# Mutating a nanobody against Ribonuclease BN

The target, Ribonuclease BN: MSYRCTILGCGSSGGVPRIGMNWGSCDPDNPKNRRLRCSALIERTGSGGRTSVLIDTSPDFREQILSTRLTALDGVLYTHDHADHTHGIDDLRMVAFAMKKRVDVYFNRETGESLKTRFKYCFETPAGSPYMPMLNGHEIDGLKPIAIAGGGGTISAQPVIQCHGSIQSLGYRVSNLAYSPDINDIPPQSIPLLEGLDVWIVDALRHTPHESHFSVKQALAWVERLKPKRTILTHMTSELDYETLVRQLPEGVEPAYDGMMISFT

The starting nanobody, numbered sequentially along its chain: EVQLVESGGGVVQPGGSLRLSCAASGFTLDDYWNYWYRQAAGIERELIASIDFAGETGYVDSVKGRFTISRDNSENTMYLQMNSLRAEDTGLYYCATMEPLDPNAEPVWGQGTLVTVSS

A model of the two together, with the target as the first chain:
């Protein structure tokens, strides 16, 4: 079984640097501090080729997909409806065209209602309009895994409910890797789904507390409880310089960088 | 160079059937959104059926269940199978295409083929 996760963006909602050339505490000469908005690509390789599943369509979607050289997506999973995770959705039209197939996207009820309101033209044809939708929307059924078939075999993605301030977000577990963006706490029912991990990619926004995201300290406290073999911090603000974090983080914990590839089984 | 040519129109009795064809040249139909429109005398053109580059189809309510749009990519031709024809289906039938990725695209039209349902 041959899986790979590529981190396509590991920055906070404004990216690093923010518009206005605000690098904060990040060294602007280190390319690992340039952070696009959060998204991850999970691929499974098999005898028939690859199965490719994207998590979130960030505002940087076009640049992110071009960097992978992909011409097809077998599915897209949404974590929640915030702009930095959804606003690249329109560019899925280019993927649909390249593969001559509507793109299958998956979301919970709340996210689906939000996306269908904001981007109705992606899902429905207005009466009398010649514009046709290019996406197939699928509502996730509670905590049931999502099976996405492709050339590399099936990717089974387990939704993981997460606290994200006043709302919930979804993390996703594939085999022994979990991707947990936009999280400030783990509800009790989700804890078993995050046990036994080889890799945990988890939100660590900054050093100081935030209402809707883990701080670095809070993420590390959960790492001590869950004991994943490897932890990768994502969704980082310009407060978090890459080389400084590498020196400060405990063994087994590292900051992400855009383009980081993680092989797993 | 880009052309759409409709054929298959004619006179038919109510309840009858016709198959319209739209042959494309100068471009590949399955790279575009494809449509059938109709225009009755004194009325604006009406979109009645659509097929996208993925083969997904759509219909207006007045023809749903009676008309079927299809495309043969090897012949670069699309079709409209019209069954259970009614007097109100009489009109000039146009095929059209539109570039799916340009938000400012305008349809490219054929010249039309006349369908008369005699009552």
């Amino acid at each position: 079984m041959s899986y790979r996760c590529t981190i396509l963006g590991c920055g906070s909602s404004g990216g690093v640097p923010r518009i206005g050339m605000n690098w904060g505490s990040c060294d602007p000469d280190n390319p690992k501090n340039r952070r696009l908005r959060c998204s991850a690509l999970i691929e499974r390789t098999g005898s028939g080729g690859r199965t490719s599943v994207l998590i979130d369509t960030s505002p940087d979607f076009r640049e992110q997909i071009l960097s992978t050289r992909l011409t097809a997506l077998d599915g897209v999973l949404y974590t929640h409806d915030h702009a930095d995770h959804t606003h690249g959705i329109d560019d899925l039209r280019m993927v649909a065209f390249a593969m001559k197939k509507r793109v299958d996207v998956y979301f919970n009820r709340e996210t689906g209602e939000s996306l269908k309101t904001r981007f109705k033209y992606c899902f429905e044809t207005p009466a009398g309009s010649p514009y046709m939708p290019m996406l197939n929307g699928h509502e996730i059924d509670g905590l049931k895994p999502i099976a996405i078939a492709g050339g590399g075999g099936t990717i089974s993605a387990q939704p993981v409910i997460q606290c994200h301030g006043s709302i919930q977000s979804l993390g996703y577990r594939v085999s022994n890797l979990a991707y947990s963006p936009d999280i400030n706490d783990i509800p009790p029912q989700s804890i078993p789904l995050l046990e036994g991990l080889d890799v945990w990619i988890v939100d660590a926004l900054r050093h100081t507390p935030h209402e809707s995201h883990f701080s670095v300290k809070q993420a590390l406290a959960w790492v001590e409880r869950l004991k994943p073999k490897r932890t990768i911090l994502t969704h980082m603000t310009s407060e978090l310089d890459y080389e400084t974090l590498v020196r400060q983080l405990p063994e087994g914990v590292e900051p992400a960088y855009d383009g980081m590839m993680i092989s797993f089984t | 160079e880009v052309q759409l040519v409709e054929s298959g129109g004619g006179v038919v009795q109510p309840g009858g059937s016709l198959r319209l064809s739209c042959a494309a040249s100068g471009f590949t139909l399955d790279d575009y959104w494809n449509y059938w429109y109709r225009q009755a005398a004194g009325i604006e053109r009406e979109l009645i059926a659509s097929i996208d580059f993925a083969g997904e189809t759509g219909y207006v309510d007045s023809v749903k269940g009676r008309f079927t749009i299809s495309r043969d990519n090897s012949e670069n031709t699309m079709y409209l199978q019209m069954n259970s024809l009614r007097a109100e289906d009489t009109g000039l039938y146009y095929c059209a295409t539109m570039e799916p990725l340009d938000p400012n695209a305008e349809p490219v039209w054929g010249q039309g083929t006349l369908v008369t349902v005699s009552s």

Every structure and every shift in binding described here comes from computation, not measurement.

## 1. Asn34Asp+Ser50Glu+Ala54Thr

Q: How would binding shift if the starting nanobody, our reference, took on Asn34Asp+Ser50Glu+Ala54Thr?

A: It would likely weaken sharply, so the reference stays. The binder's Ser50 rests against target Met132, which Asn34 only grazes, and its Ala54 meets target Lys101. The variant has no reliable bound structure. New negative charges may suit the greasy methionine poorly, but no single mutation can be blamed.

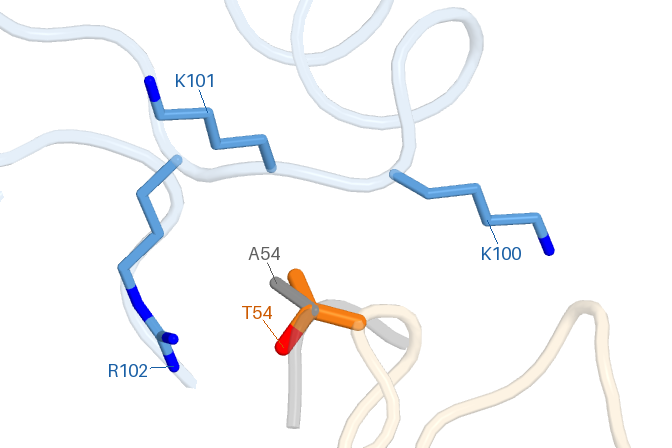
Ala54Thr, with the old side chain in gray, the new one in orange, and target Lys100, Lys101 and Arg102 in blue. These views use one predicted model apiece and draw its polar contacts as dashes; the text follows the consensus of the predictions, so the two can differ.

## 2. Asp31Ile

Q: Does Asp31Ile help or hurt?

A: It is predicted to hurt badly and is dropped. Asp31, in the binder's CDR1 loop, forms a salt bridge with target Lys100. With isoleucine there, the complex cannot be modelled with confidence. The lysine probably needs a polar partner, and a hydrocarbon side chain offers neither charge nor hydrogen bonds.

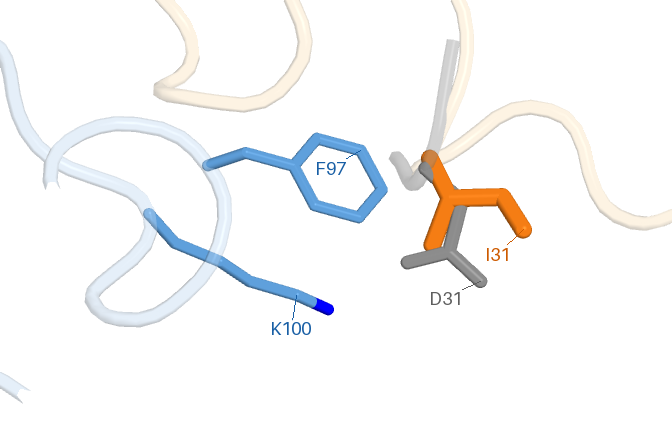
Asp31Ile with target Phe97 and Lys100.

## 3. Ile51Val+Asp52Glu

Q: Is Ile51Val+Asp52Glu predicted to improve on the reference?

A: No, it is a large step backward, and neither mutation is kept. In CDR2, Ile51 only brushes target Met132, while Asp52 lies against it and pairs with target Arg102. No dependable placement emerges for the variant. Glutamate preserves the charge, so its extra length may be the trouble, though valine could also disturb the loop.

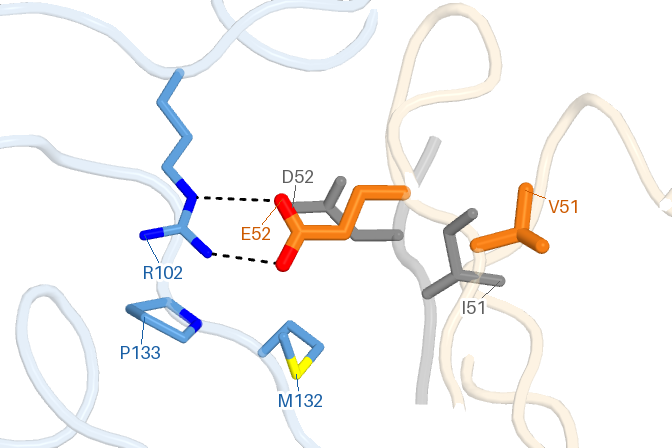
Ile51Val+Asp52Glu with target Arg102, Met132 and Pro133.

## 4. Pro103Arg

Q: What would happen to binding if the nanobody took on Pro103Arg?

A: It would probably strengthen, and this variant becomes the reference. In CDR3, the backbone of Pro103 hydrogen-bonds to target Tyr131. Arginine trades that bond for a salt bridge with target Asp90 and contact with target Arg93. The two arginines bring positive charges close together, but the new interactions apparently outweigh the repulsion.

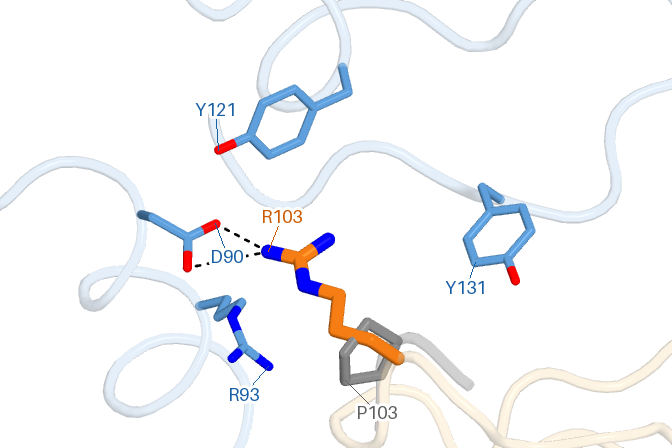
Pro103Arg with target Asp90, Arg93, Tyr121 and Tyr131.

## 5. Phe53Ile+Leu101Phe

Q: Does Phe53Ile+Leu101Phe help or hurt?

A: It hurts predicted binding greatly, and the reference stands. The binder's Phe53 touches target Ala96, Phe97, Lys100 and Met134, whereas isoleucine reaches only the lysine. At binder position 101, phenylalanine keeps leucine's contacts with target Arg93 and Phe97 but exchanges Met94 for Ala96 and Met134.

The binder's Trp33, Ser50 and Glu56 also lose touch with target Met134, Met132 and Arg102, respectively. A ring supplied from CDR3 seems unable to replace the one in CDR2.

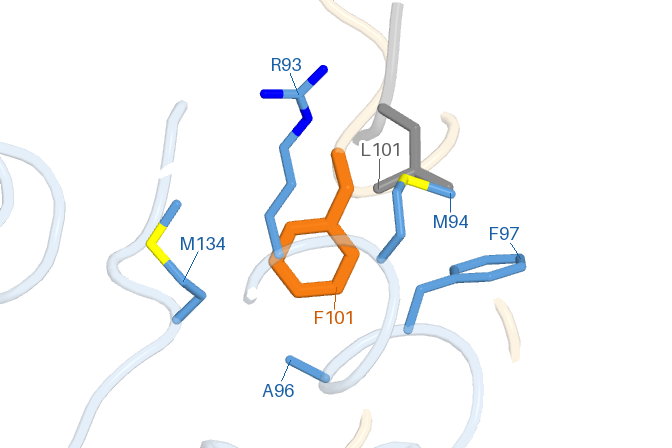
Leu101Phe with target Arg93, Met94, Ala96, Phe97 and Met134.

## 6. Ser50Gly+Leu101Tyr+Arg103Gly

Q: Would you expect Ser50Gly+Leu101Tyr+Arg103Gly to be an improvement?

A: No, the prediction is a major setback, and we keep none of it. In the reference, binder Ser50 touches target Met132, and binder Arg103 pairs with target Asp90. The binder's Leu101 nestles among target Arg93, Met94 and Phe97. The variant finds no convincing binding position. Glycines remove side chains and add flexibility, and tyrosine may crowd the leucine's site, but these effects cannot be separated.

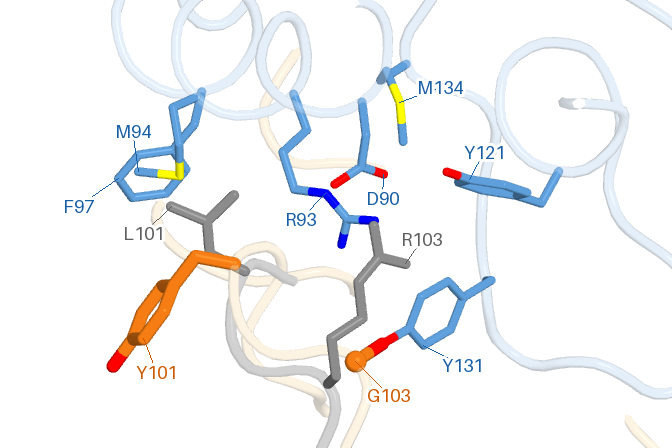
Leu101Tyr+Arg103Gly with target residues including Asp90, Arg93, Met94 and Phe97.

## 7. Asp52Ala

Q: How would binding shift with Asp52Ala?

A: It would likely weaken, so alanine is not adopted. It still touches target Met132 but cannot make aspartate's salt bridge with target Arg102. The binder's Glu56 picks up that pairing, while its Ser50 loses contact with the methionine. Perhaps a wholly nonpolar side chain is a poor neighbour for the arginine.

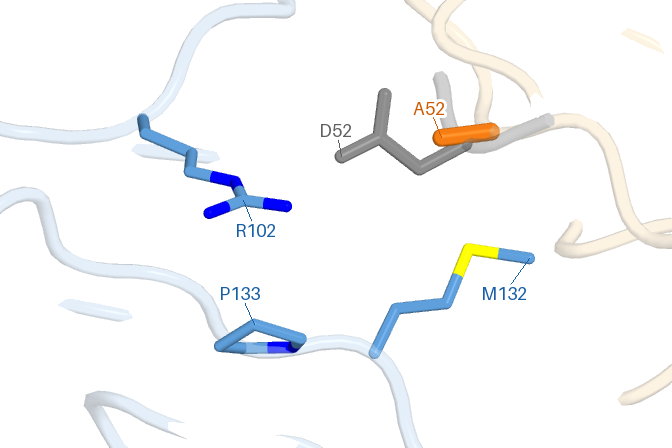
Asp52Ala with target Arg102, Met132 and Pro133.

## 8. Phe53Glu

Q: Is Phe53Glu a help or a hindrance?

A: A severe hindrance, by prediction, so the binder keeps Phe53. Its ring lies against target Ala96, Phe97, Lys100 and Met134, and the glutamate variant yields no trustworthy complex. Despite the lysine, this patch is mostly hydrophobic, and pulling a carboxylate out of water to cover it is probably costly.

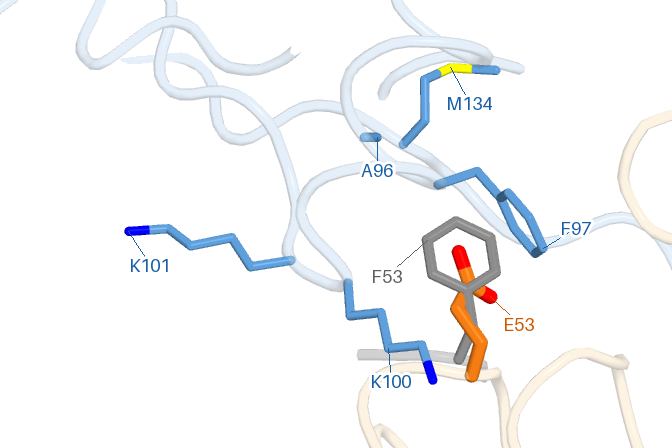
Phe53Glu with target Ala96, Phe97, Lys100, Lys101 and Met134.

## 9. Trp33Asn

Q: Is Trp33Asn predicted to bind better than the reference?

A: No, it is a step backward and is set aside. The binder's Trp33 spans target Tyr131, Met132 and Met134, whereas asparagine merely skims target Pro130 and Met132. The binder's Tyr35 and Ser50 also come away from target Met132. The broad indole probably both covers this nonpolar loop and helps seat its neighbours.

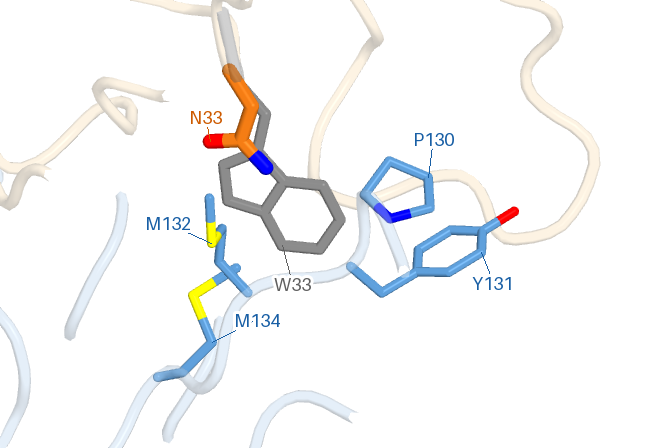
Trp33Asn with target Pro130, Tyr131, Met132 and Met134.

## 10. Trp33Ile+Asp52Tyr

Q: How would binding respond to Trp33Ile+Asp52Tyr?

A: It would probably fall steeply, leaving the reference unchanged. The binder gives up its indole against target Tyr131, Met132 and Met134, along with the aspartate facing target Arg102. Where the variant would sit is uncertain. Isoleucine may cover too little, tyrosine may need too much room, or both.

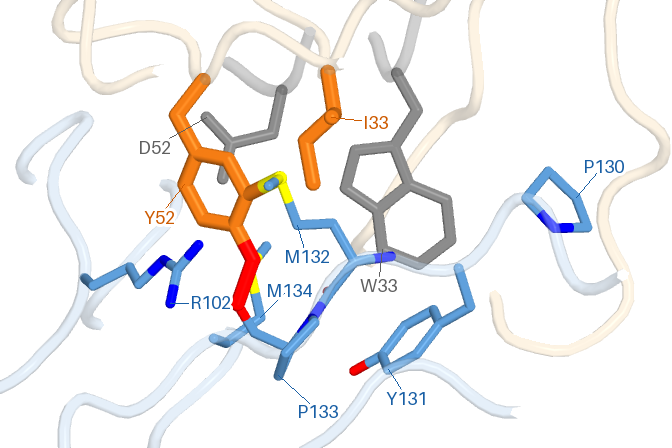
Trp33Ile+Asp52Tyr with target Arg102 and Pro130 through Met134.

## 11. Asp52Ser+Pro107Leu

Q: Does Asp52Ser+Pro107Leu help or hurt?

A: It is predicted to help, and both mutations join Pro103Arg in the reference. The binder's Pro107 has no lasting target contact, but leucine reaches target Pro130. Binder Ser52 stays against target Met132 and cedes the salt bridge with target Arg102 to binder Glu56.

Elsewhere on the binder, Ala54 gains contact with target Lys100, Asp30 loses its salt bridge to that lysine, and Ser50 and Met98 leave target Met132 and Tyr131, respectively. Asp52Ala produces the same handover to Glu56 yet fares worse, so the gain may come from serine's polarity, leucine's new contact, or both.

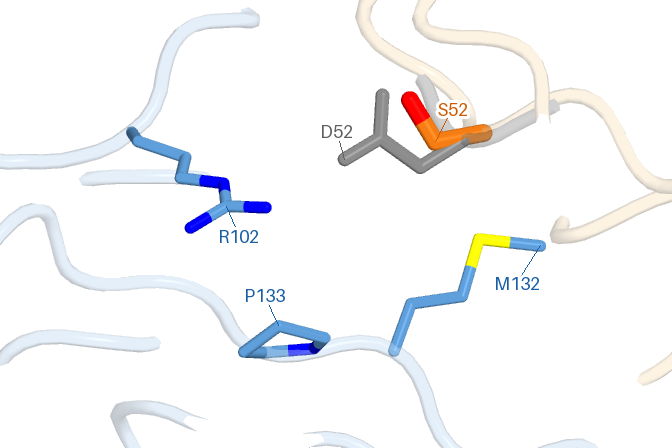
Asp52Ser with target Arg102, Met132 and Pro133.

## 12. Trp33Leu+Phe53Asp+Arg103Leu

Q: Should we expect Trp33Leu+Phe53Asp+Arg103Leu to improve on the reference?

A: No, predicted binding is far weaker, and the variant is discarded. It removes the binder's rings against target Met134 and its neighbours, plus the salt bridge to target Asp90. No bound arrangement is modelled reliably. Each loss plausibly contributes, and Phe53Asp, like Phe53Glu, offers an acid to a largely hydrophobic patch.

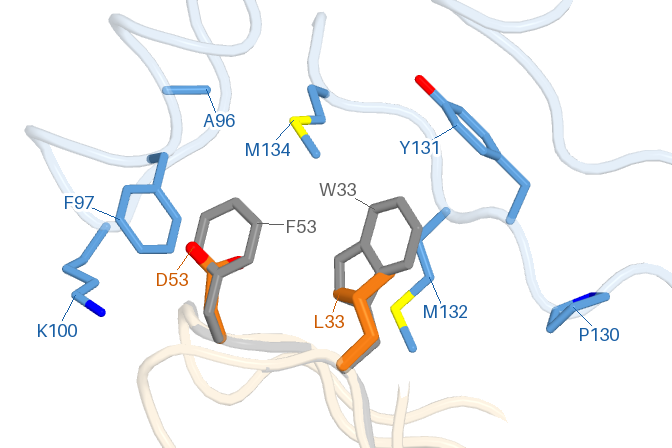
Trp33Leu+Phe53Asp, overlaid on the reference's pose, with target residues including Phe97, Tyr131, Met132 and Met134.

## 13. Ser52Asp+Glu99Asp+Arg103Pro

Q: How would binding shift if the nanobody took on Ser52Asp+Glu99Asp+Arg103Pro?

A: It would likely weaken greatly, so the reference holds. Binder Asp52 reclaims the salt bridge with target Arg102 from binder Glu56, and neither acid at binder position 99 steadily touches the target. Binder Pro103 regains its backbone bond to target Tyr131 at the expense of the pairing with target Asp90.

The binder also loses Leu101's backbone hydrogen bond to target Arg93 and Ala54's contact with target Lys100. Variant 4 suggests that removing the arginine explains at least part of the decline.

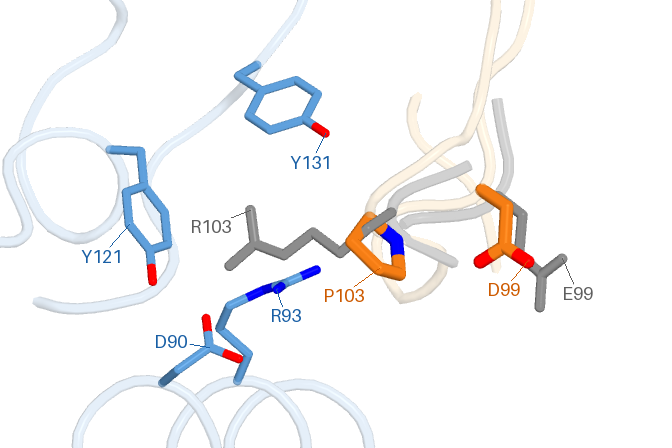
Glu99Asp+Arg103Pro with target Asp90, Arg93, Tyr121 and Tyr131.

## 14. Met98Leu

Q: Does Met98Leu help or hurt?

A: Neither: predicted binding is about the same, and the reference keeps methionine. In CDR3, Met98 leans on target Pro130, and leucine reaches both that proline and target Tyr131. Either hydrophobic side chain seems adequate, and an added contact need not bring a benefit.

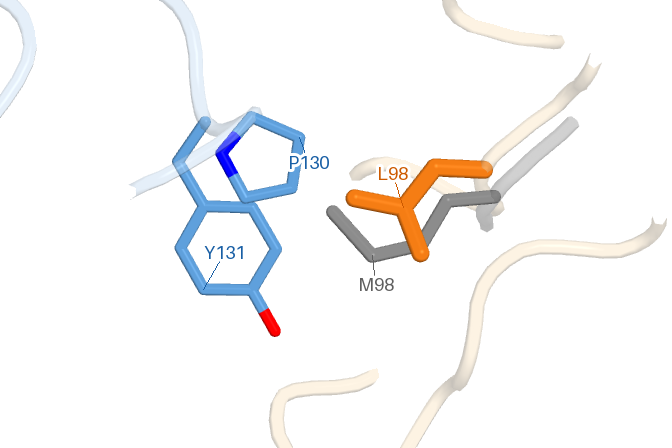
Met98Leu with target Pro130 and Tyr131.

## 15. Asp31Asn+Tyr35His+Met98Leu

Q: Is Asp31Asn+Tyr35His+Met98Leu predicted to improve on the reference?

A: Yes, it is an improvement, and all three mutations are kept. Binder Asn31 stays against target Phe97 and replaces the salt bridge to target Lys100 with a hydrogen bond. Binder His35, like tyrosine, touches target Pro130 and Met132 and hydrogen-bonds to the proline's backbone. The binder's Leu98 again adds target Tyr131, and its Ser50 returns to target Met132.

Since Met98Leu alone is neutral, the gain probably needs at least one of the other mutations. The contacts do not reveal which.

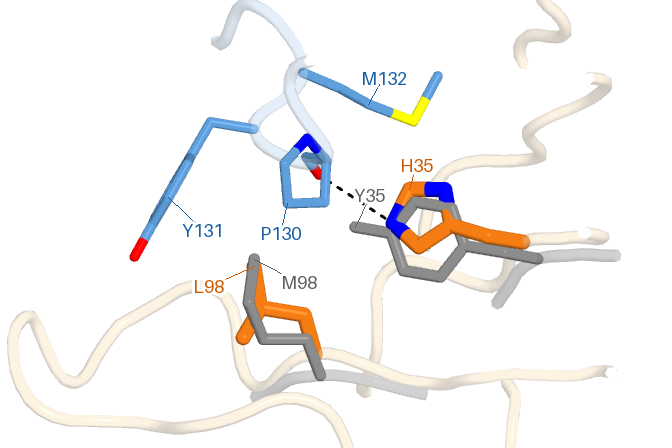
Tyr35His+Met98Leu with target Pro130, Tyr131 and Met132.

## What this target wants from a binder

Variant 15 is the best design overall, carrying Asp31Asn+Tyr35His+Asp52Ser+Met98Leu+Pro103Arg+Pro107Leu. Its interface is confidently modelled, and it is predicted to bind far better than the starting nanobody.

Its sequence: EVQLVESGGGVVQPGGSLRLSCAASGFTLDNYWNHWYRQAAGIERELIASISFAGETGYVDSVKGRFTISRDNSENTMYLQMNSLRAEDTGLYYCATLEPLDRNAELVWGQGTLVTVSS

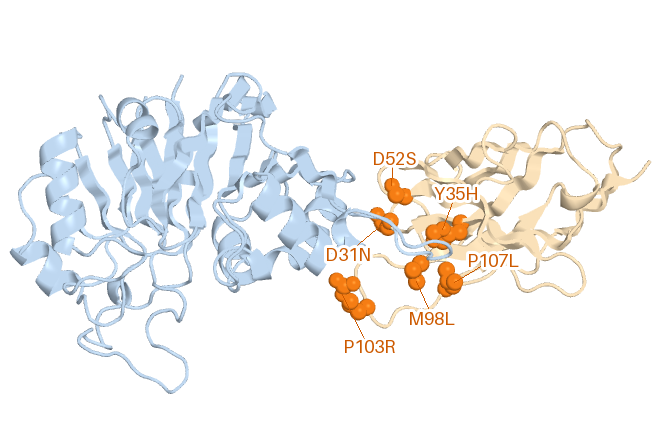
The whole final complex, with the target in pale blue, the binder in pale orange, and side chains that differ from the start as orange spheres.

The predictions favor an aromatic core on the binder: Trp33 across target Tyr131, Met132 and Met134, and Phe53 on the patch around target Ala96 and Phe97. Nonpolar CDR3 residues extend it, with Pro100 and Leu101 on target Phe97, and Leu107 and either leucine or methionine at 98 on target Pro130. Histidine or tyrosine at binder position 35 can hydrogen-bond to that proline's backbone.

Around this core, they favor arginine at binder position 103 facing target Asp90, the only gain traced to a single mutation. They also favor a polar partner at binder position 31 for target Lys100, and a small polar residue at binder position 52, with an acid there or at 56 for target Arg102.

They disfavor shrinking the binder's Trp33, putting an acid at 53, or making 31 or 52 purely nonpolar. Larger side chains at binder positions 50, 52 and 101 also look risky, although those appear only alongside other mutations.